# Minibinder variants against a tail protein

Our target is a tail protein from a viral metagenome.

Target sequence: MPIYASPLRSDVAYMIDDQPIVFHRYILITGDGVDTGNSWQWNASYKGRIDPLGQNVWFSQKNVLGETAKRVYTVLLPYTAVGLDTGDKMELYTIGGVSRGTFTVLYVDEYYDSSGSAWKVEANVERWQG

Starting binder sequence: SSRYEMNPKAARRRVRFIRHLVRRHGIDFDEFVEAARNDDLDLVNAIPDPALRHFMKMLFDLMQDVLDWERAQ

Folding the sequences together gives this model.
Amino acid sequence: MPIYASPLRSDVAYMIDDQPIVFHRYILITGDGVDTGNSWQWNASYKGRIDPLGQNVWFSQKNVLGETAKRVYTVLLPYTAVGLDTGDKMELYTIGGVSRGTFTVLYVDEYYDSSGSAWKVEANVERWQG
Amino acid sequence: SSRYEMNPKAARRRVRFIRHLVRRHGIDFDEFVEAARNDDLDLVNAIPDPALRHFMKMLFDLMQDVLDWERAQ
């Protein structure tokens, strides 16, 4: 069987387009041992969605990991975001270019259909503290 | 979970995209809403393709949020 583009990719795009946000992904480039310290390098940009369903405003002091309550958001990203990694930095903007802040990636789920085609990426993110 | 962000406009928009996506996969929307209202996952669990089943579970949960909000009004 040939590998098709998953039909769910367009479904995800449709959900994203309901309330789109631009995500700019930065990865940490560590120094080469003799140079200056670390720097953040842009890697990719995505149109995605940060959904109130991942509402964390009233997070209890307990979560799945038993951590202190934090504002954690769930983001929906297209399949092209496969490779997003814990610790990456994301800068969020409205389509009109208004900043919605900077976030750290805490957890990433990659979703594949039965044909092995990726169809979405979900991530948990928290607001960057500084 | 909080429903402070839900309002009539947001609810209509969510229902509209859920309806579109449910229908696109050949599922009767009224049946889907009734299943969500009754917390009855039989419709979703009967979907043989795991990826589509997962996606429909997402829509089921989103639909339940709207229905919970409506009941609280």

Every structure and change in binding here comes from a computational model, not from measurement.

## The N-terminal loop and the two contact helices

Carrying R3L/F55I, our first candidate is predicted to bind far better than the start. In the binder's N-terminal loop, R3 has no lasting partner, whereas leucine lies against target R100. On helix 4, I55 keeps the phenylalanine's target neighbours: L8, D11, M15 and W119. The binder also shifts, bringing its Y4 to target I50 and D51. We cannot separate the two changes, and both go forward.

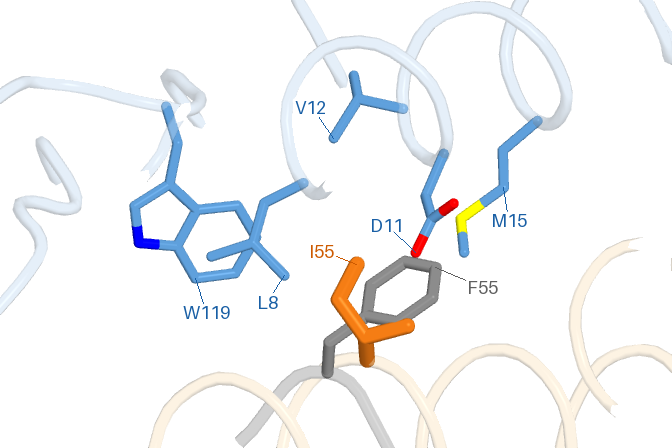
F55I beside target L8, D11, M15 and W119, with the old side chain gray, the new one orange and target residues blue. Dashes in these pictures mark polar contacts in a single prediction; the text counts only contacts that most of the models share.

Next comes F17M/I55F/D61R, whose predicted effect on binding is favorable. On helix 1, M17 takes over the contacts with target Y14, M15 and D18. The restored F55 adds target V12, and R61 grazes target L53. The pose moves again, and binder L3 meets target Y73 and F103. Better hydrophobic packing may explain the gain, and all three changes enter the running best.

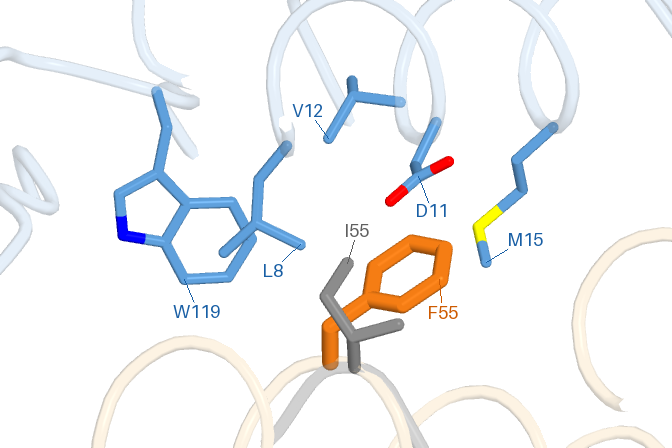
I55F among target L8, D11, V12, M15 and W119.

The M17E/L52A/L59M variant is predicted to bind far less avidly than the running best. Binder positions 52 and 59 keep their partners, so look at 17. Glutamate forms a salt bridge with target R49, but puts negative charge beside target D18 and against Y14 and M15, where neutral methionine probably fits more comfortably.

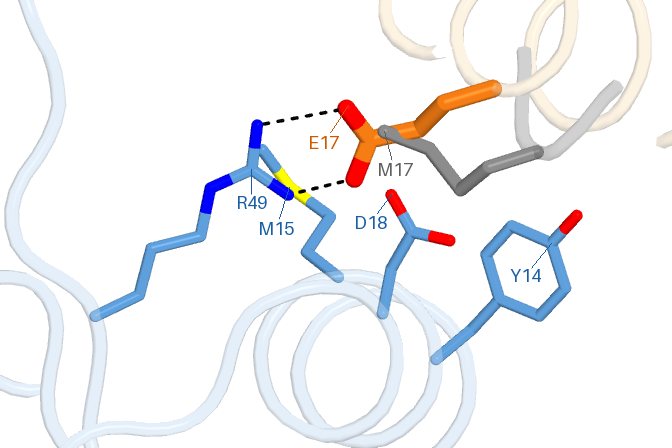
M17E with target Y14, M15, D18 and R49.

R13Y/M17F is expected to disfavor complex formation, and strongly. Binder R13 holds target D18 through a salt bridge and a hydrogen bond to its backbone, and tyrosine supplies neither. F17 keeps methionine's partners and adds target R49, so the lost polar grip is a plausible cause, though not an isolated one.

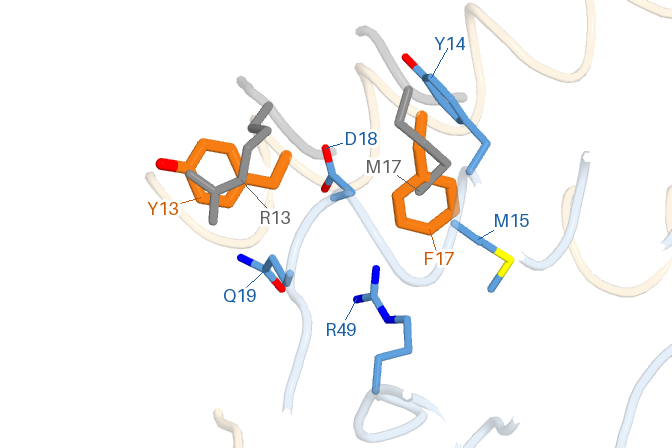
R13Y and M17F near target Y14, M15, D18, Q19 and R49.

For S2L/F55K/M58V, predicted affinity falls sharply, and the model cannot place the binder reliably. S2 is peripheral in the running best, but F55 and M58 both cover target M15. Putting a charge at one and shortening the other presumably breaks up that nonpolar cluster.

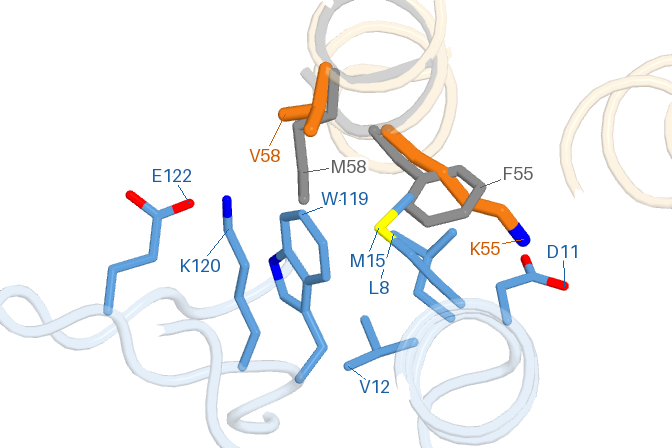
F55K and M58V laid onto the earlier design's pose, near target L8, M15, W119 and K120.

Carrying R14H/L21I, the binder is expected to bind like the running best, which we keep. H14 trades a salt bridge with target D51 for a hydrogen bond to D18, and removes a positive charge from beside target R49, so the effects may cancel. I21, like leucine, rests against target D11 and Y14.

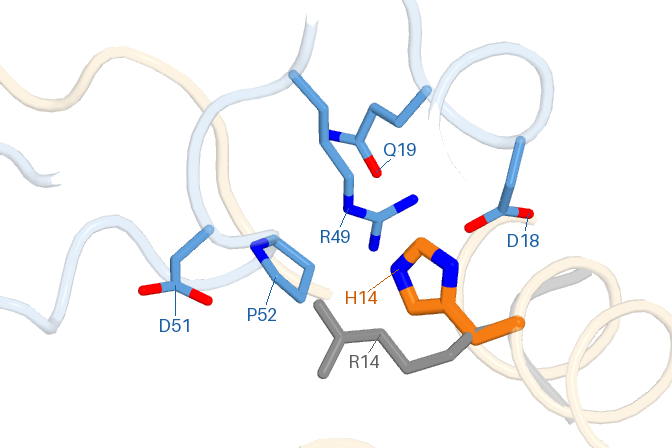
R14H with target D18, R49 and D51.

The computed effect of L3I/L52M/F55P is highly unfavorable, and no dependable pose emerges. In the running best, L3 sits against target I50, Y73 and F103, while L52 only skims target L8. Proline is the natural suspect, since it removes the well-packed F55 ring and tends to disrupt helices.

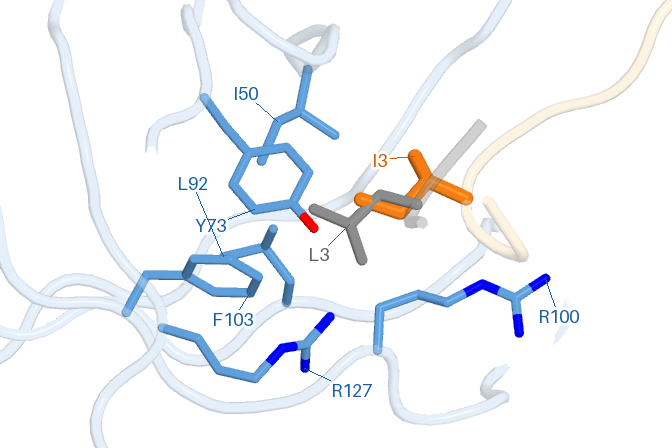
L3I near target I50, Y73 and F103.

## Around target M15 and D18

The S2Y/M58E variant is predicted to bind less avidly than the running best. Binder position 2 stays marginal. M58 lies across target M15, L76 and K120, whereas glutamate forms a salt bridge with K120 but sits near the target's acidic E122. Binder F55 also loses target V12 and M15. The new charge pair apparently cannot repay the repulsion and lost packing.

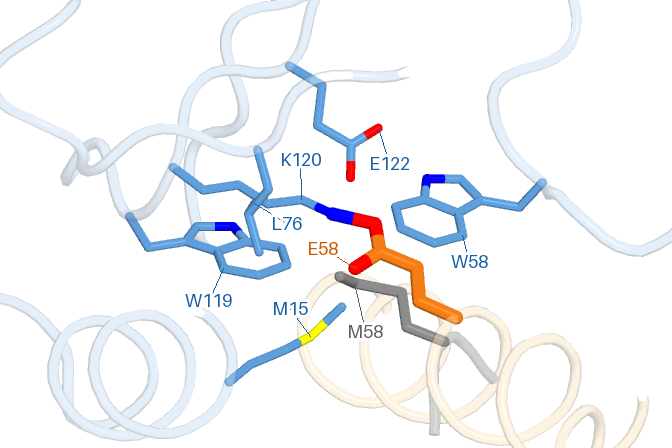
M58E beside target M15, L76, K120 and E122.

Y4L/R14N/M17E is computed to disfavor complex formation. As the pose shifts, binder position 4 leaves target Q19 and P52 for I50 and Y73, and binder L3 loses its place there. N14 gives up the salt bridge with target D51 and hydrogen-bonds to R49, while E17 again pairs with R49 but crowds D18 with like charge. Either the loop or the helix could be responsible.

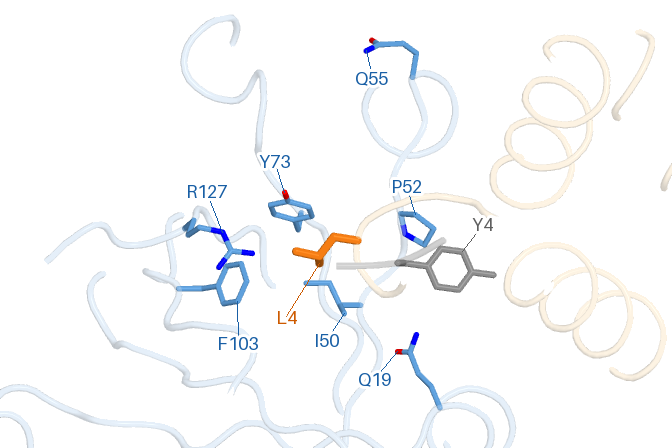
Y4L with target Q19, I50, P52, Y73 and F103.

For L21P/L52F/L62Q, modelled affinity drops steeply, and the binder repositions. P21 keeps target Y14 but loses D11, and probably strains helix 1. Polar Q62 only brushes target M15, where leucine makes proper contact. F52, despite its bulk, still hardly reaches target L8.

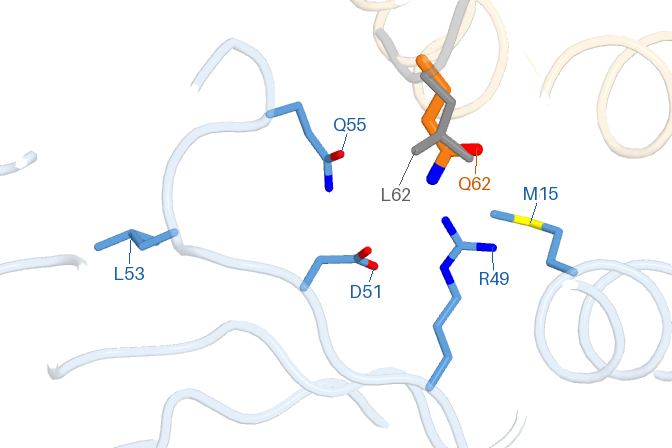
L62Q near target M15, R49 and Q55.

## Around target D11 and W119

Carrying R24K/A51I/R61K, the binder is predicted to bind worse than the running best. K24 retains the salt bridge with target D11 but loses arginine's hydrogen bond to S10. I51 adds target L8 to alanine's partners, D113 and W119, and K61 loses a faint contact with target L53. The missing hydrogen bond or extra bulk at 51 could be the cost.

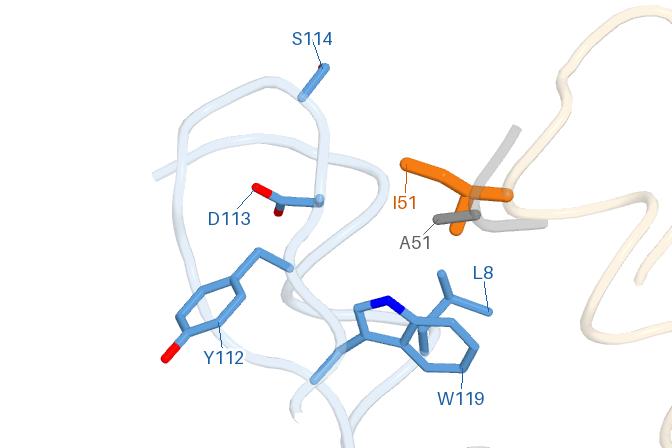
A51I beside target L8, D113 and W119.

For L21S/M58L/L59F, the predicted effect is strongly unfavorable, with no trustworthy placement to inspect. Reasoning from the running best, serine removes most of a side chain that meets target D11 and Y14, while the other changes reshape two residues that meet target M15. A gap on one helix and crowding on the other seem plausible.

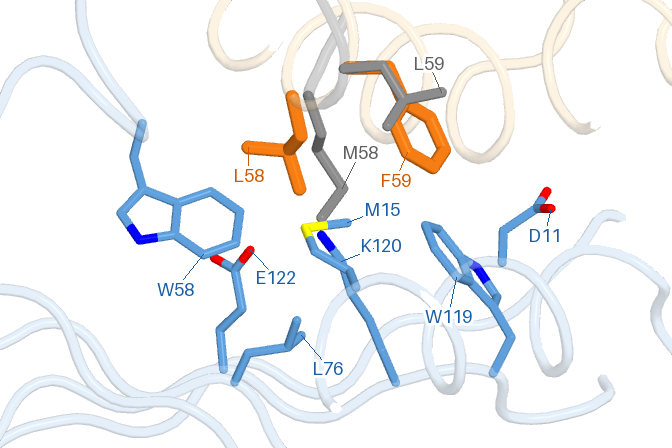
M58L and L59F laid onto the earlier design's pose, near target M15, L76 and K120.

The R14H/H54W variant is expected to bind less avidly than the running best. W54 still touches target Y111 and W119, but loses histidine's hydrogen bond to K120. H14 makes only glancing contacts, and binder R13 lets go of target D18. Since R14H is tolerated alongside L21I, suspicion leans toward the tryptophan.

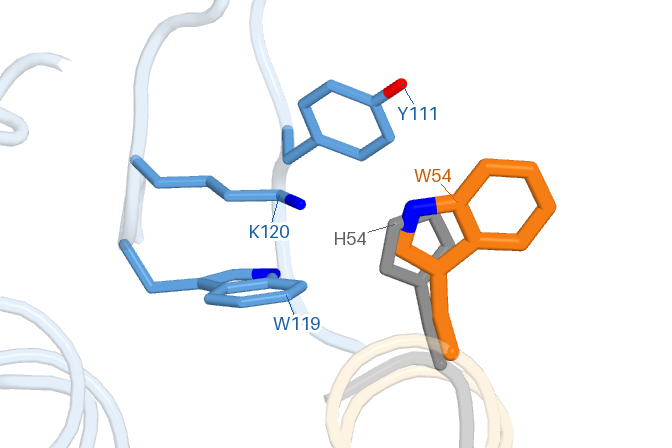
H54W with target Y111, W119 and K120.

## Along the target helix, from D18 to L8

M17Q/L52R/R61K is predicted to disfavor complex formation by a wide margin. Q17 keeps target Y14 and D18 but loses M15, suggesting that even an uncharged polar group suits this spot poorly. However, R52 also brings charge to the edge of the target's nonpolar L8, which may contribute. K61 again finds no stable partner.

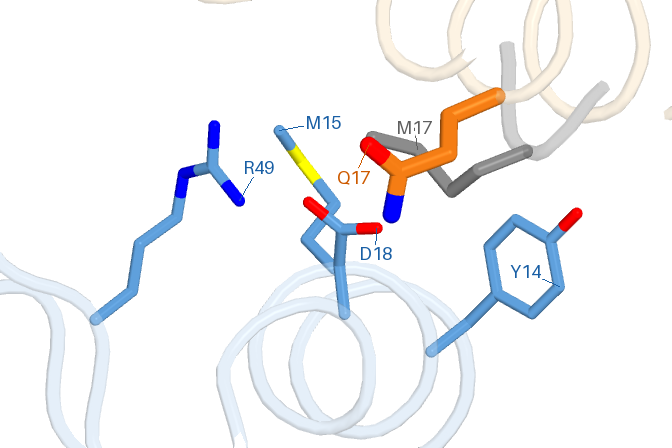
M17Q among target Y14, M15, D18 and R49.

For R13K/R61K, predicted affinity stays about level, so the running best stands. K13 loses the salt bridge with target D18, yet still lies against it and hydrogen-bonds to its backbone. This suggests that the salt bridge itself is dispensable, as is R61's light touch on target L53.

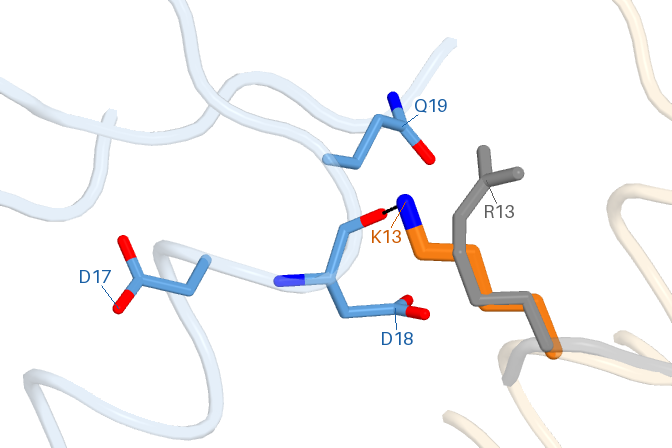
R13K beside target D17, D18 and Q19.

Carrying R24Q/F55W/L59Y, the binder is expected to bind far worse, and its position becomes uncertain. Glutamine removes the charge that pairs with target D11, and two enlarged side chains may overfill the space around target M15. Without a reliable structure, that remains conjecture.

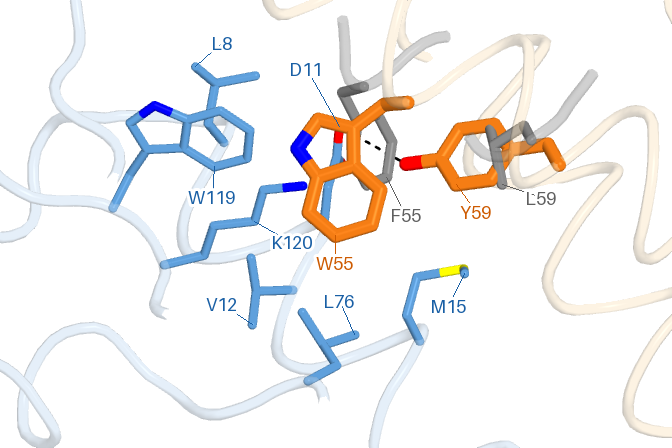
F55W and L59Y near target L8, D11, V12, M15 and W119.

The computed effect of Y4F/F55L is essentially null, and neither change is kept. F4 retains target Q19 but loses P52. L55 retains target D11 and W119 but loses L8, V12 and M15. The contacts do not explain why these losses cost so little.

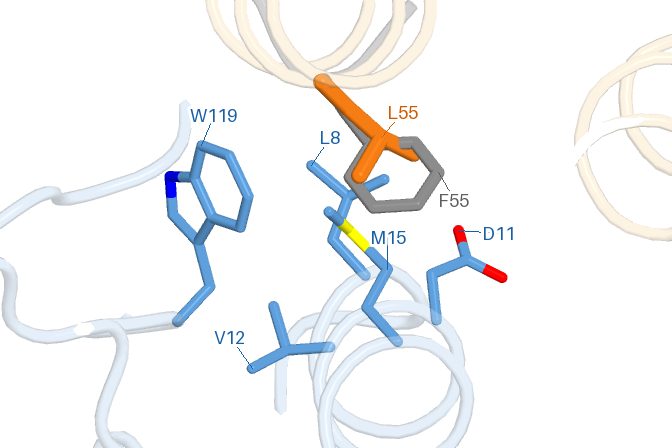
F55L among target L8, D11, V12, M15 and W119.

## The whole interface

The best design overall is our second candidate, which differs from the start by R3L/F17M/D61R and is predicted to bind far better than it.

Final sequence: SSLYEMNPKAARRRVRMIRHLVRRHGIDFDEFVEAARNDDLDLVNAIPDPALRHFMKMLFRLMQDVLDWERAQ

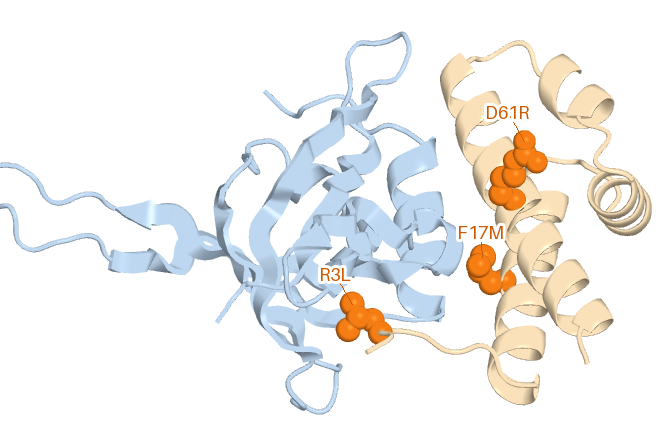
The final complex, with the target pale blue, the binder pale orange and side chains that differ from the start as orange spheres.

So what does this target want? Because the changes come in groups, preferences at single positions are inferences. The predictions favor a nonpolar binder face over the target helix bearing Y14 and M15: methionine at 17 and 58, leucine or isoleucine at 21, and leucine at 59 and 62. Binder position 55 suits phenylalanine, with leucine or isoleucine also workable. In the loop, they favor L3 against target I50, Y73 and F103, with an aromatic residue at binder position 4.

Around that core, they favor polar anchors: binder R24 and H25 toward target D11, arginine or lysine at 13 toward target D18, and H54 toward target K120. They argue against charged or polar replacements in the core, proline within the helices, and bulkier rings at binder positions 54, 55 and 59.